An arginine sits at one end of an exposed strand, and a mix of charged and hydrophobic side chains leads up to it. This is the site on the target, preprotein translocase subunit SecB from Nitrospirota, and the binder is a nanobody. Nothing here is measured in a laboratory: the structures are predicted, and each swap is judged by how the computed interface rates.

Target sequence: MDIIEKIKDIDCYLKSITASRPAIIPENSIKEVEIKRDVSHEFALPGDKSDHFSIEVTDRITFTPDEGPFQIEVIIGASIVLIEALSPGDITNLISTKKNILSLINQCLPHSSAIIAHITDKMGFSPMIFSSRIALREYEINNESRLSNR

Starting nanobody: QVQLVESGGGLVQAGGSLRLSCAASGNIYGIDSMGWYRQTPGSQRELVATIEEGSNGQAGNTNYVDSVKGRFTISGDNAKNTVYLQMSSLKPEDTAVYYCNLKLESDDYDTYKMYWGQGTQVTVSS

This is the structural model for those sequences.
Amino acid sequence: MDIIEKIKDIDCYLKSITASRPAIIPENSIKEVEIKRDVSHEFALPGDKSDHFSIEVTDRITFTPDEGPFQIEVIIGASIVLIEALSPGDITNLISTKKNILSLINQCLPHSSAIIAHITDKMGFSPMIFSSRIALREYEINNESRLSNR
Amino acid sequence: QVQLVESGGGLVQAGGSLRLSCAASGNIYGIDSMGWYRQTPGSQRELVATIEEGSNGQAGNTNYVDSVKGRFTISGDNAKNTVYLQMSSLKPEDTAVYYCNLKLESDDYDTYKMYWGQGTQVTVSS
């Protein structure tokens, strides 16, 4: 079941921004740094039958190796109102698929992407523009890559 | 492999001028920006100036940290894959190692590659 068909309304809000510059780079250190987006999430589910629940999406820039010229993390919260009240177990089942999780994450990413572009412009010398949406295929490939260590 | 080589540093009296150059070589495409950072021992690396890739026949945006505005000018030469920092009215507090920085957009999803040069010393005597 597609979770979007169960949603009456979504209210996104900025929960937090953490940003700092510059980073310390030791002499004779790394000359090439990869910059990548790291997106994670956390749900807050009701204890009883309810027509709403919430998600927090953390959108951060990561560096490989670990150190980079700046740090930024944006947390977008979303209050999700369902068409009908559901039990906690039914809500858990609804958000148990990668497709449905990603649908909710993608409601938050336009907000965090805009904030990241603006703040990186103010911290750095060119804005970093990340996608306002993650496709399901890209999400599955990234998860397979992280799990392949086993 | 991408390499950045800085040059043009040295010792100069306060009020003097220097021109830094950074030549980029290797497989370079997808330039997002180039820029200069500086660092003194025991301090964090500080942003100095950036120049973004231009579009539609227009030069890219330039940005400067407040402490160098009106004294430093960043410019690029696309034919030589080179960026310059013209430094004028130099002050002792400008003394630092200056690092060239290159940011490339990657074909990988939501990924950039960032490169640093080896650094060139600028020393401004009072």

Residues are numbered sequentially along each chain, without an antibody scheme. Each trial alters the nanobody's parent sequence, the best design up to that point, and is compared with it.

Problem: CDR1 Asp32 only grazes target Ser126 and Pro127. What does asparagine in place of Asp32 do?

Solution: The design ranks better and becomes the parent sequence. Asn32 still only grazes them. Binder Met114 gains packing against target Val33 and Phe63, while binder Lys103 loses a hydrogen bond to target Ser126. These distant changes offer no clear explanation.

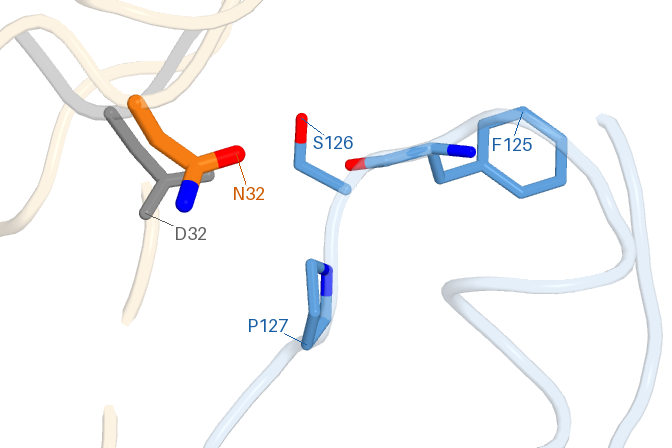
Asparagine (orange) in place of Asp32 (gray), with target Phe125, Ser126 and Pro127 in blue. Only one of the repeated predictions is pictured each time, with dashes for its possible hydrogen bonds; the discussion ignores those that don't recur across predictions.

Problem: CDR3 Asp110 forms a salt bridge with target Arg37, packs against Phe130 and hydrogen-bonds to Ser131's backbone and side chain. How does tyrosine in place of Asp110 fare?

Solution: Predicted affinity falls sharply, and no reliable complex emerges. A bulky neutral ring probably cannot reproduce the compact carboxylate's network.

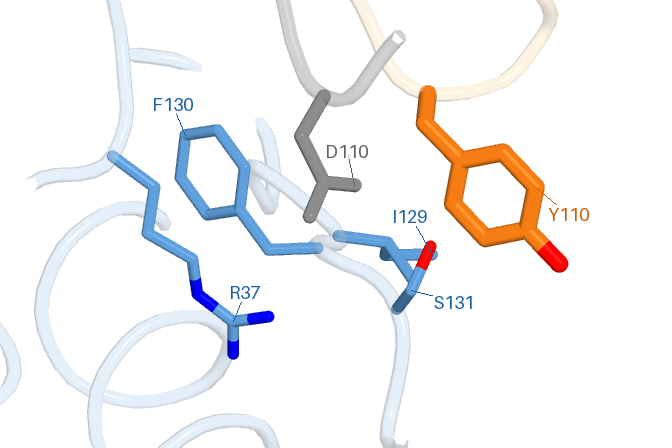
Tyrosine in place of Asp110, overlaid on the parent pose near target Arg37, Phe130 and Ser131.

Problem: CDR3 Tyr109 hydrogen-bonds to target Ser131 and Arg133's backbone and rests against Glu138. What about glutamate in place of both Tyr109 and the Arg37-pairing Asp110?

Solution: The pair ranks far worse, with its placement uncertain. Glu109 might repel target Glu138, and Glu110 might reach too far; this trial cannot separate them.

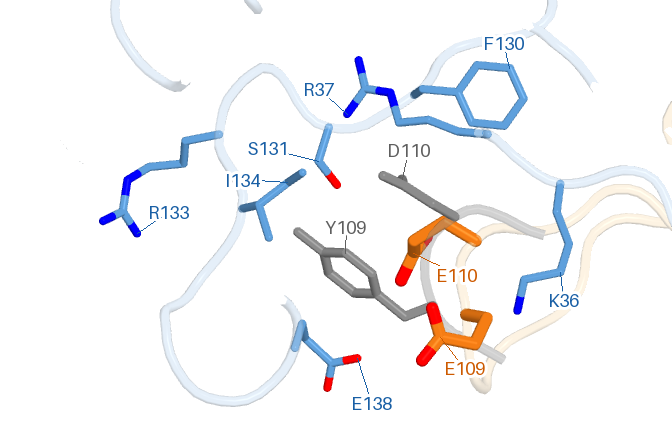
Glutamates in place of Tyr109 and Asp110, overlaid on the parent pose near target Arg37, Ser131 and Glu138.

Problem: In CDR3, Lys103 touches target Met128 and hydrogen-bonds to Phe125's backbone. Tyr112 lies against target Ile35, Met128 and Phe130, bonding to the Ile35 and Ile129 backbones. What follows from tyrosine in place of Lys103 and glycine in place of Tyr112?

Solution: The swaps are predicted to be strongly deleterious, leaving no dependable binding mode. Glycine likely leaves the hydrophobic patch uncovered, though Tyr103 may also contribute.

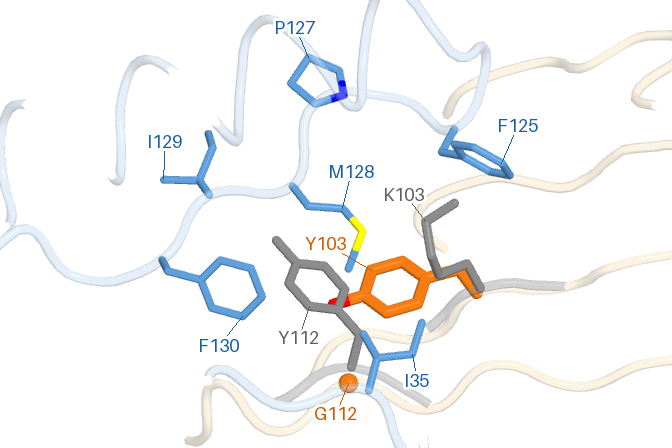
Tyrosine in place of Lys103 and glycine in place of Tyr112, overlaid on the parent pose near target Ile35, Met128 and Phe130.

Problem: CDR2 Glu52 sits near the like-charged target Asp121, and CDR3 Thr111 rests against target Glu34. How do methionine in place of Glu52 and tyrosine in place of Thr111 compare?

Solution: Predicted affinity decreases. Met52 meets target Pro127 and Tyr111 spans Glu34 and Lys36, but binder Asp110 loses its Arg37 salt bridge and Phe130 contact. The new ring may be disturbing its neighbor.

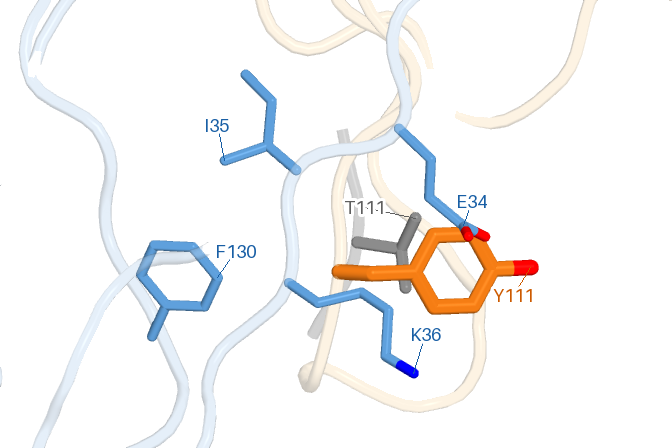
Tyrosine in place of Thr111, beside target Glu34 and Lys36.

Problem: Thr111 touches target Glu34, while CDR3 Tyr115 packs against and hydrogen-bonds to target Glu32. What happens with arginine in place of Thr111 and aspartate in place of Tyr115?

Solution: This design ranks far worse and cannot be placed with confidence. Asp115 could repel target Glu32, and Arg111 could be too long or too near target Lys36.

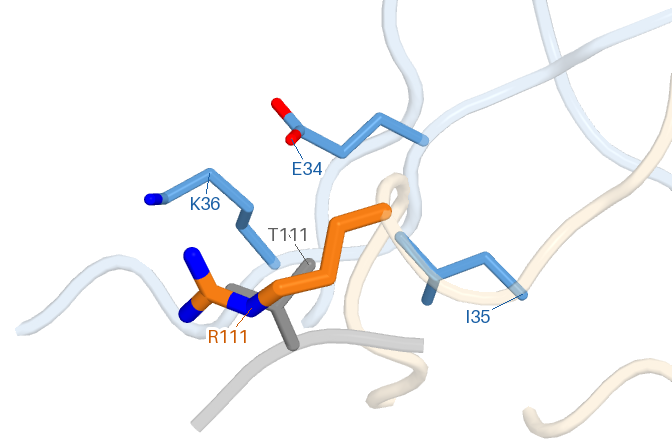
Arginine in place of Thr111, overlaid on the parent pose near target Glu34 and Lys36.

Problem: Asp110 engages target Arg37 and Ser131, and Tyr115 bonds to target Glu32. What is the effect of glutamate in place of Asp110 and phenylalanine in place of Tyr115?

Solution: Though conservative, the swaps are expected to reduce affinity greatly, and the pose is unresolved. The extra methylene, the missing hydroxyl or both may break precisely spaced hydrogen bonds.

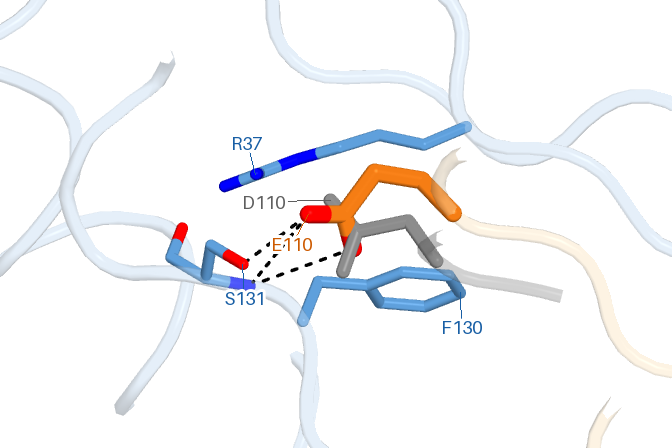
Glutamate in place of Asp110, near target Arg37, Phe130 and Ser131.

Problem: CDR3 Met114 pairs with target Val33's backbone and nestles among Val33, Ile35, Phe63 and Pro69; Tyr115 contacts target Glu32. What about phenylalanine in place of Met114 and lysine in place of Tyr115?

Solution: Predicted affinity falls steeply, with no trustworthy structure. A rigid ring may fit poorly where flexible methionine sits, and lysine, despite complementing Glu32, gives up tyrosine's flat face.

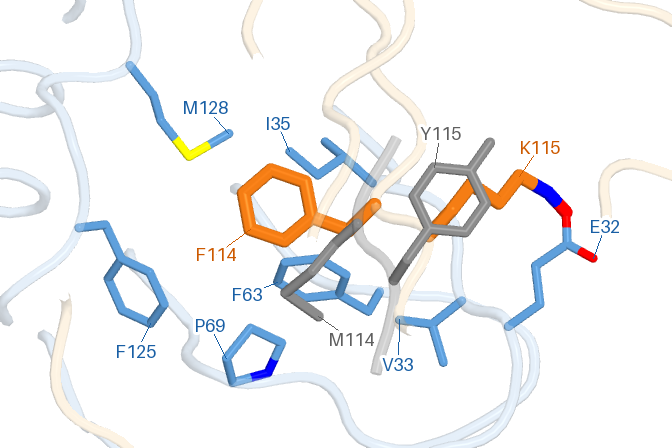
Phenylalanine in place of Met114 and lysine in place of Tyr115, near target Glu32, Val33, Ile35 and Phe63.

Problem: Asp110 pairs with target Arg37, and Tyr112 covers target Ile35, Met128 and Phe130. How do isoleucine in place of Asp110 and asparagine in place of Tyr112 perform?

Solution: They rank far worse, and the docking is uncertain. Both plausibly mismatch their surroundings, putting a hydrocarbon beside a charge and a small amide on a hydrophobic patch.

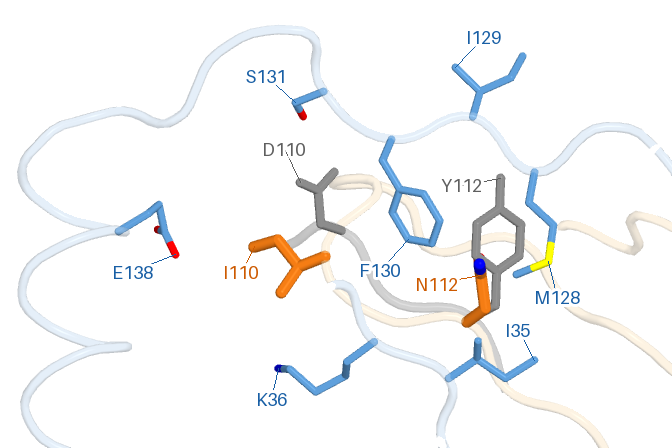
Isoleucine in place of Asp110 and asparagine in place of Tyr112, overlaid on the parent pose near target Ile35, Phe130 and Ser131.

Problem: In CDR2, Glu52 lies near target Asp121, and Glu53 has no lasting contact. What do lysine in place of Glu52 and alanine in place of Glu53 do?

Solution: Predicted affinity rises greatly, making this the parent sequence. Lys52 forms a salt bridge with target Asp121 and packs along Gly124, Phe125 and Ser126. Binder Asn32 and the Ala53 backbone hydrogen-bond to Ser126, while some framework contacts are lost. Turning repulsion into attraction probably helps, although Ala53 may share the credit.

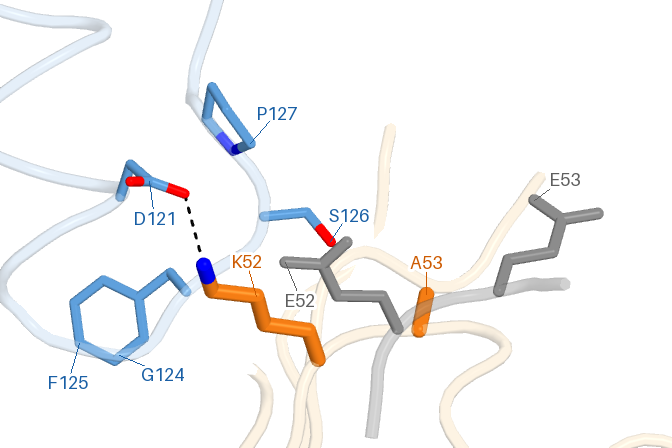
Lysine in place of Glu52 and alanine in place of Glu53, near target Asp121, Phe125 and Ser126.

Problem: CDR3 Asp108 is close to the like-charged target Glu34, and Tyr109 now just packs against target Glu138. What comes of glutamate in place of Asp108 and proline in place of Tyr109?

Solution: The pair is predicted to be beneficial and is carried forward. Glu108 remains near Glu34, and Pro109 hardly reaches Glu138. The contacts do not explain the gain; proline might stiffen the loop.

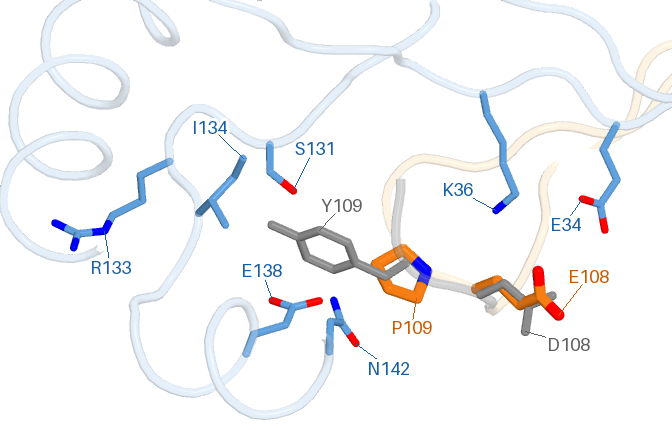
Glutamate in place of Asp108 and proline in place of Tyr109, near target Glu34 and Glu138.

Problem: Lys52 holds target Asp121 through a salt bridge and a hydrogen bond to its backbone. What does methionine in place of Lys52 do?

Solution: Predicted affinity decreases sharply. The pose shifts, Met52 lands on target Ile129, and binder Asn32 loses its bonds to target Ser126. Methionine is similar in length, so lysine's charged tip appears to be what counts.

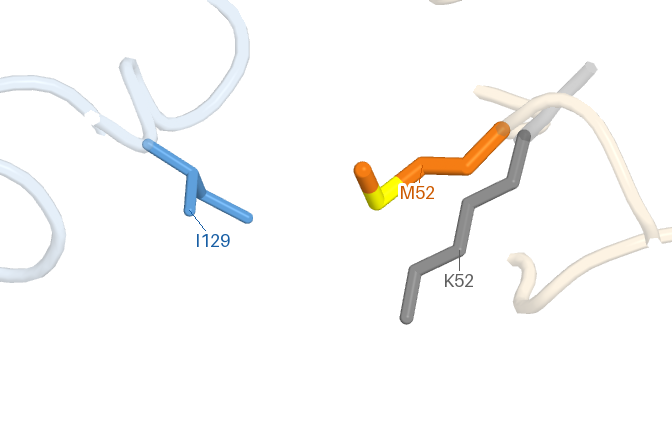
Methionine in place of Lys52 near target Ile129, with the old binder overlaid on the new pose.

Problem: Thr111 now hydrogen-bonds to target Lys36. How does aspartate in place of Thr111 fare?

Solution: It ranks far worse, yielding no credible pose. Aspartate could pair with Lys36, but may repel target Glu34, and it suits strand-like backbones less well than threonine.

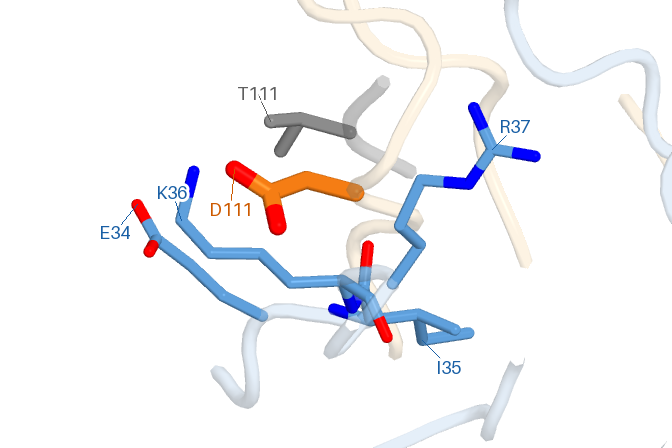
Aspartate in place of Thr111, overlaid on the parent pose near target Glu34 and Lys36.

Problem: Asp110 still contacts target Arg37, Phe130 and Ser131. What about leucine in place of Asp110?

Solution: This swap is expected to reduce affinity severely, and the complex is poorly defined. Leucine resembles aspartate in shape, suggesting that the charge and hydrogen bonds matter as well as size.

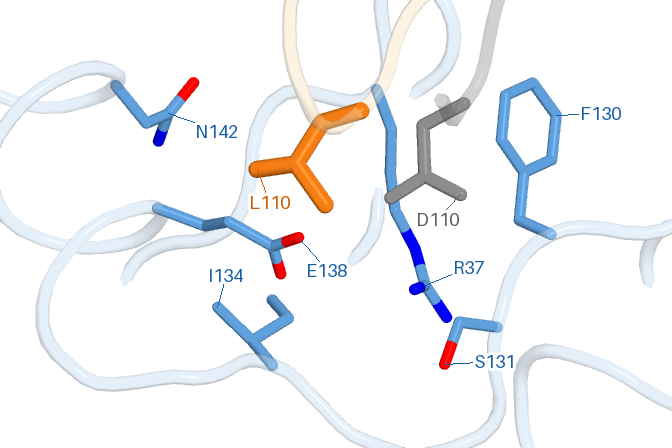
Leucine in place of Asp110, near target Arg37, Phe130 and Ser131.

Problem: CDR3 Lys113 forms a salt bridge with target Glu32, which Tyr115 also hydrogen-bonds. What results from glutamate in place of both Lys113 and Tyr115?

Solution: Predicted affinity falls a long way, and no firm placement is found. Two carboxylates replacing Glu32's partners would probably repel it.

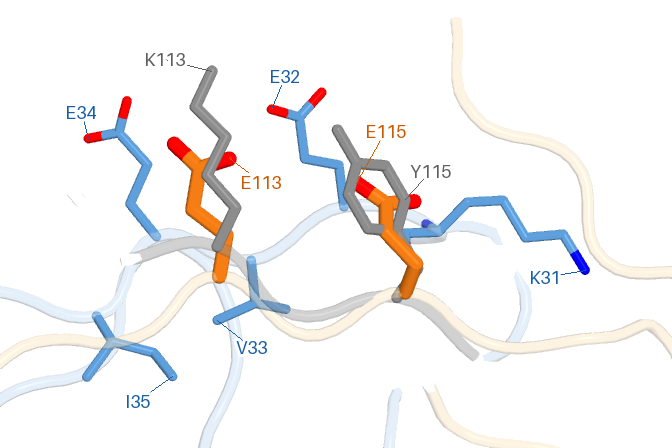
Glutamates in place of Lys113 and Tyr115, overlaid on the parent pose near target Glu32 and Glu34.

Problem: CDR1 Ser33 rests against target Phe125, and Tyr112 hydrogen-bonds to target Ile129's backbone while covering the hydrophobic patch. How do glycine in place of Ser33 and phenylalanine in place of Tyr112 compare?

Solution: The design ranks worse. Phe112 keeps the packing and the Ile35 backbone pairing but loses the Ile129 bond, and Gly33 scarcely touches Phe125. Either loss could be responsible.

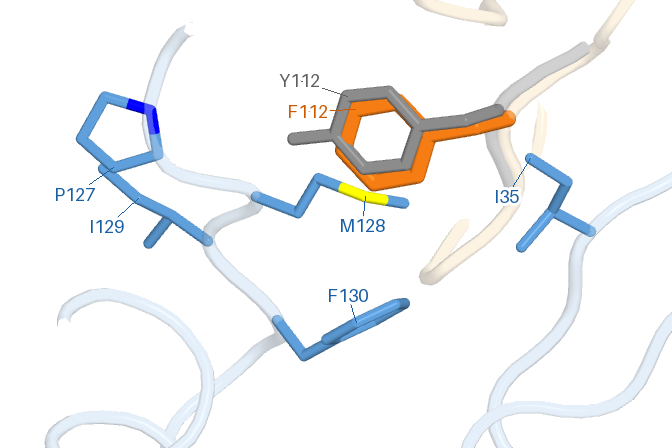
Phenylalanine in place of Tyr112, near target Ile35, Met128, Ile129 and Phe130.

The best design comes from the eleventh trial. It carries Asn32, Lys52, Ala53, Glu108 and Pro109, and ranks far better than the start, with a confidently predicted interface.

Final nanobody: QVQLVESGGGLVQAGGSLRLSCAASGNIYGINSMGWYRQTPGSQRELVATIKAGSNGQAGNTNYVDSVKGRFTISGDNAKNTVYLQMSSLKPEDTAVYYCNLKLESDEPDTYKMYWGQGTQVTVSS

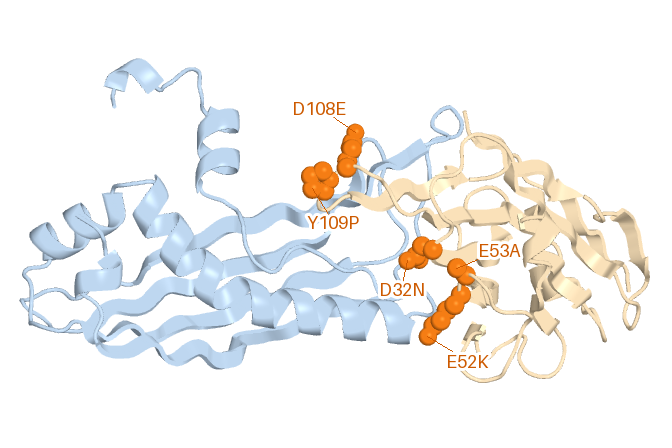
The final complex, with the target pale blue, the binder pale orange and the changed side chains as orange spheres.

The predictions favor a CDR3 that pairs with the target's backbone at Val33 and Ile35. Single swaps support a short acid at binder position 110 for target Arg37 and Ser131, threonine at 111 beside target Lys36, and lysine at 52 for target Asp121. Paired swaps suggest, less firmly, keeping binder Tyr112 over target Ile35, Met128 and Phe130, Met114 against target Val33 and Ile35, and Lys113 and Tyr115 around target Glu32. Neutral residues at binder positions 32 and 53 are favored near target Ser126.

The models argue against adding acids that face target Glu32, Glu34 or Asp121, and against hydrophobic replacements at binder positions 52 and 110. Binder positions 108 and 109 accept change, but every variant touching 110 through 115 ranks worse, so that stretch is best left intact.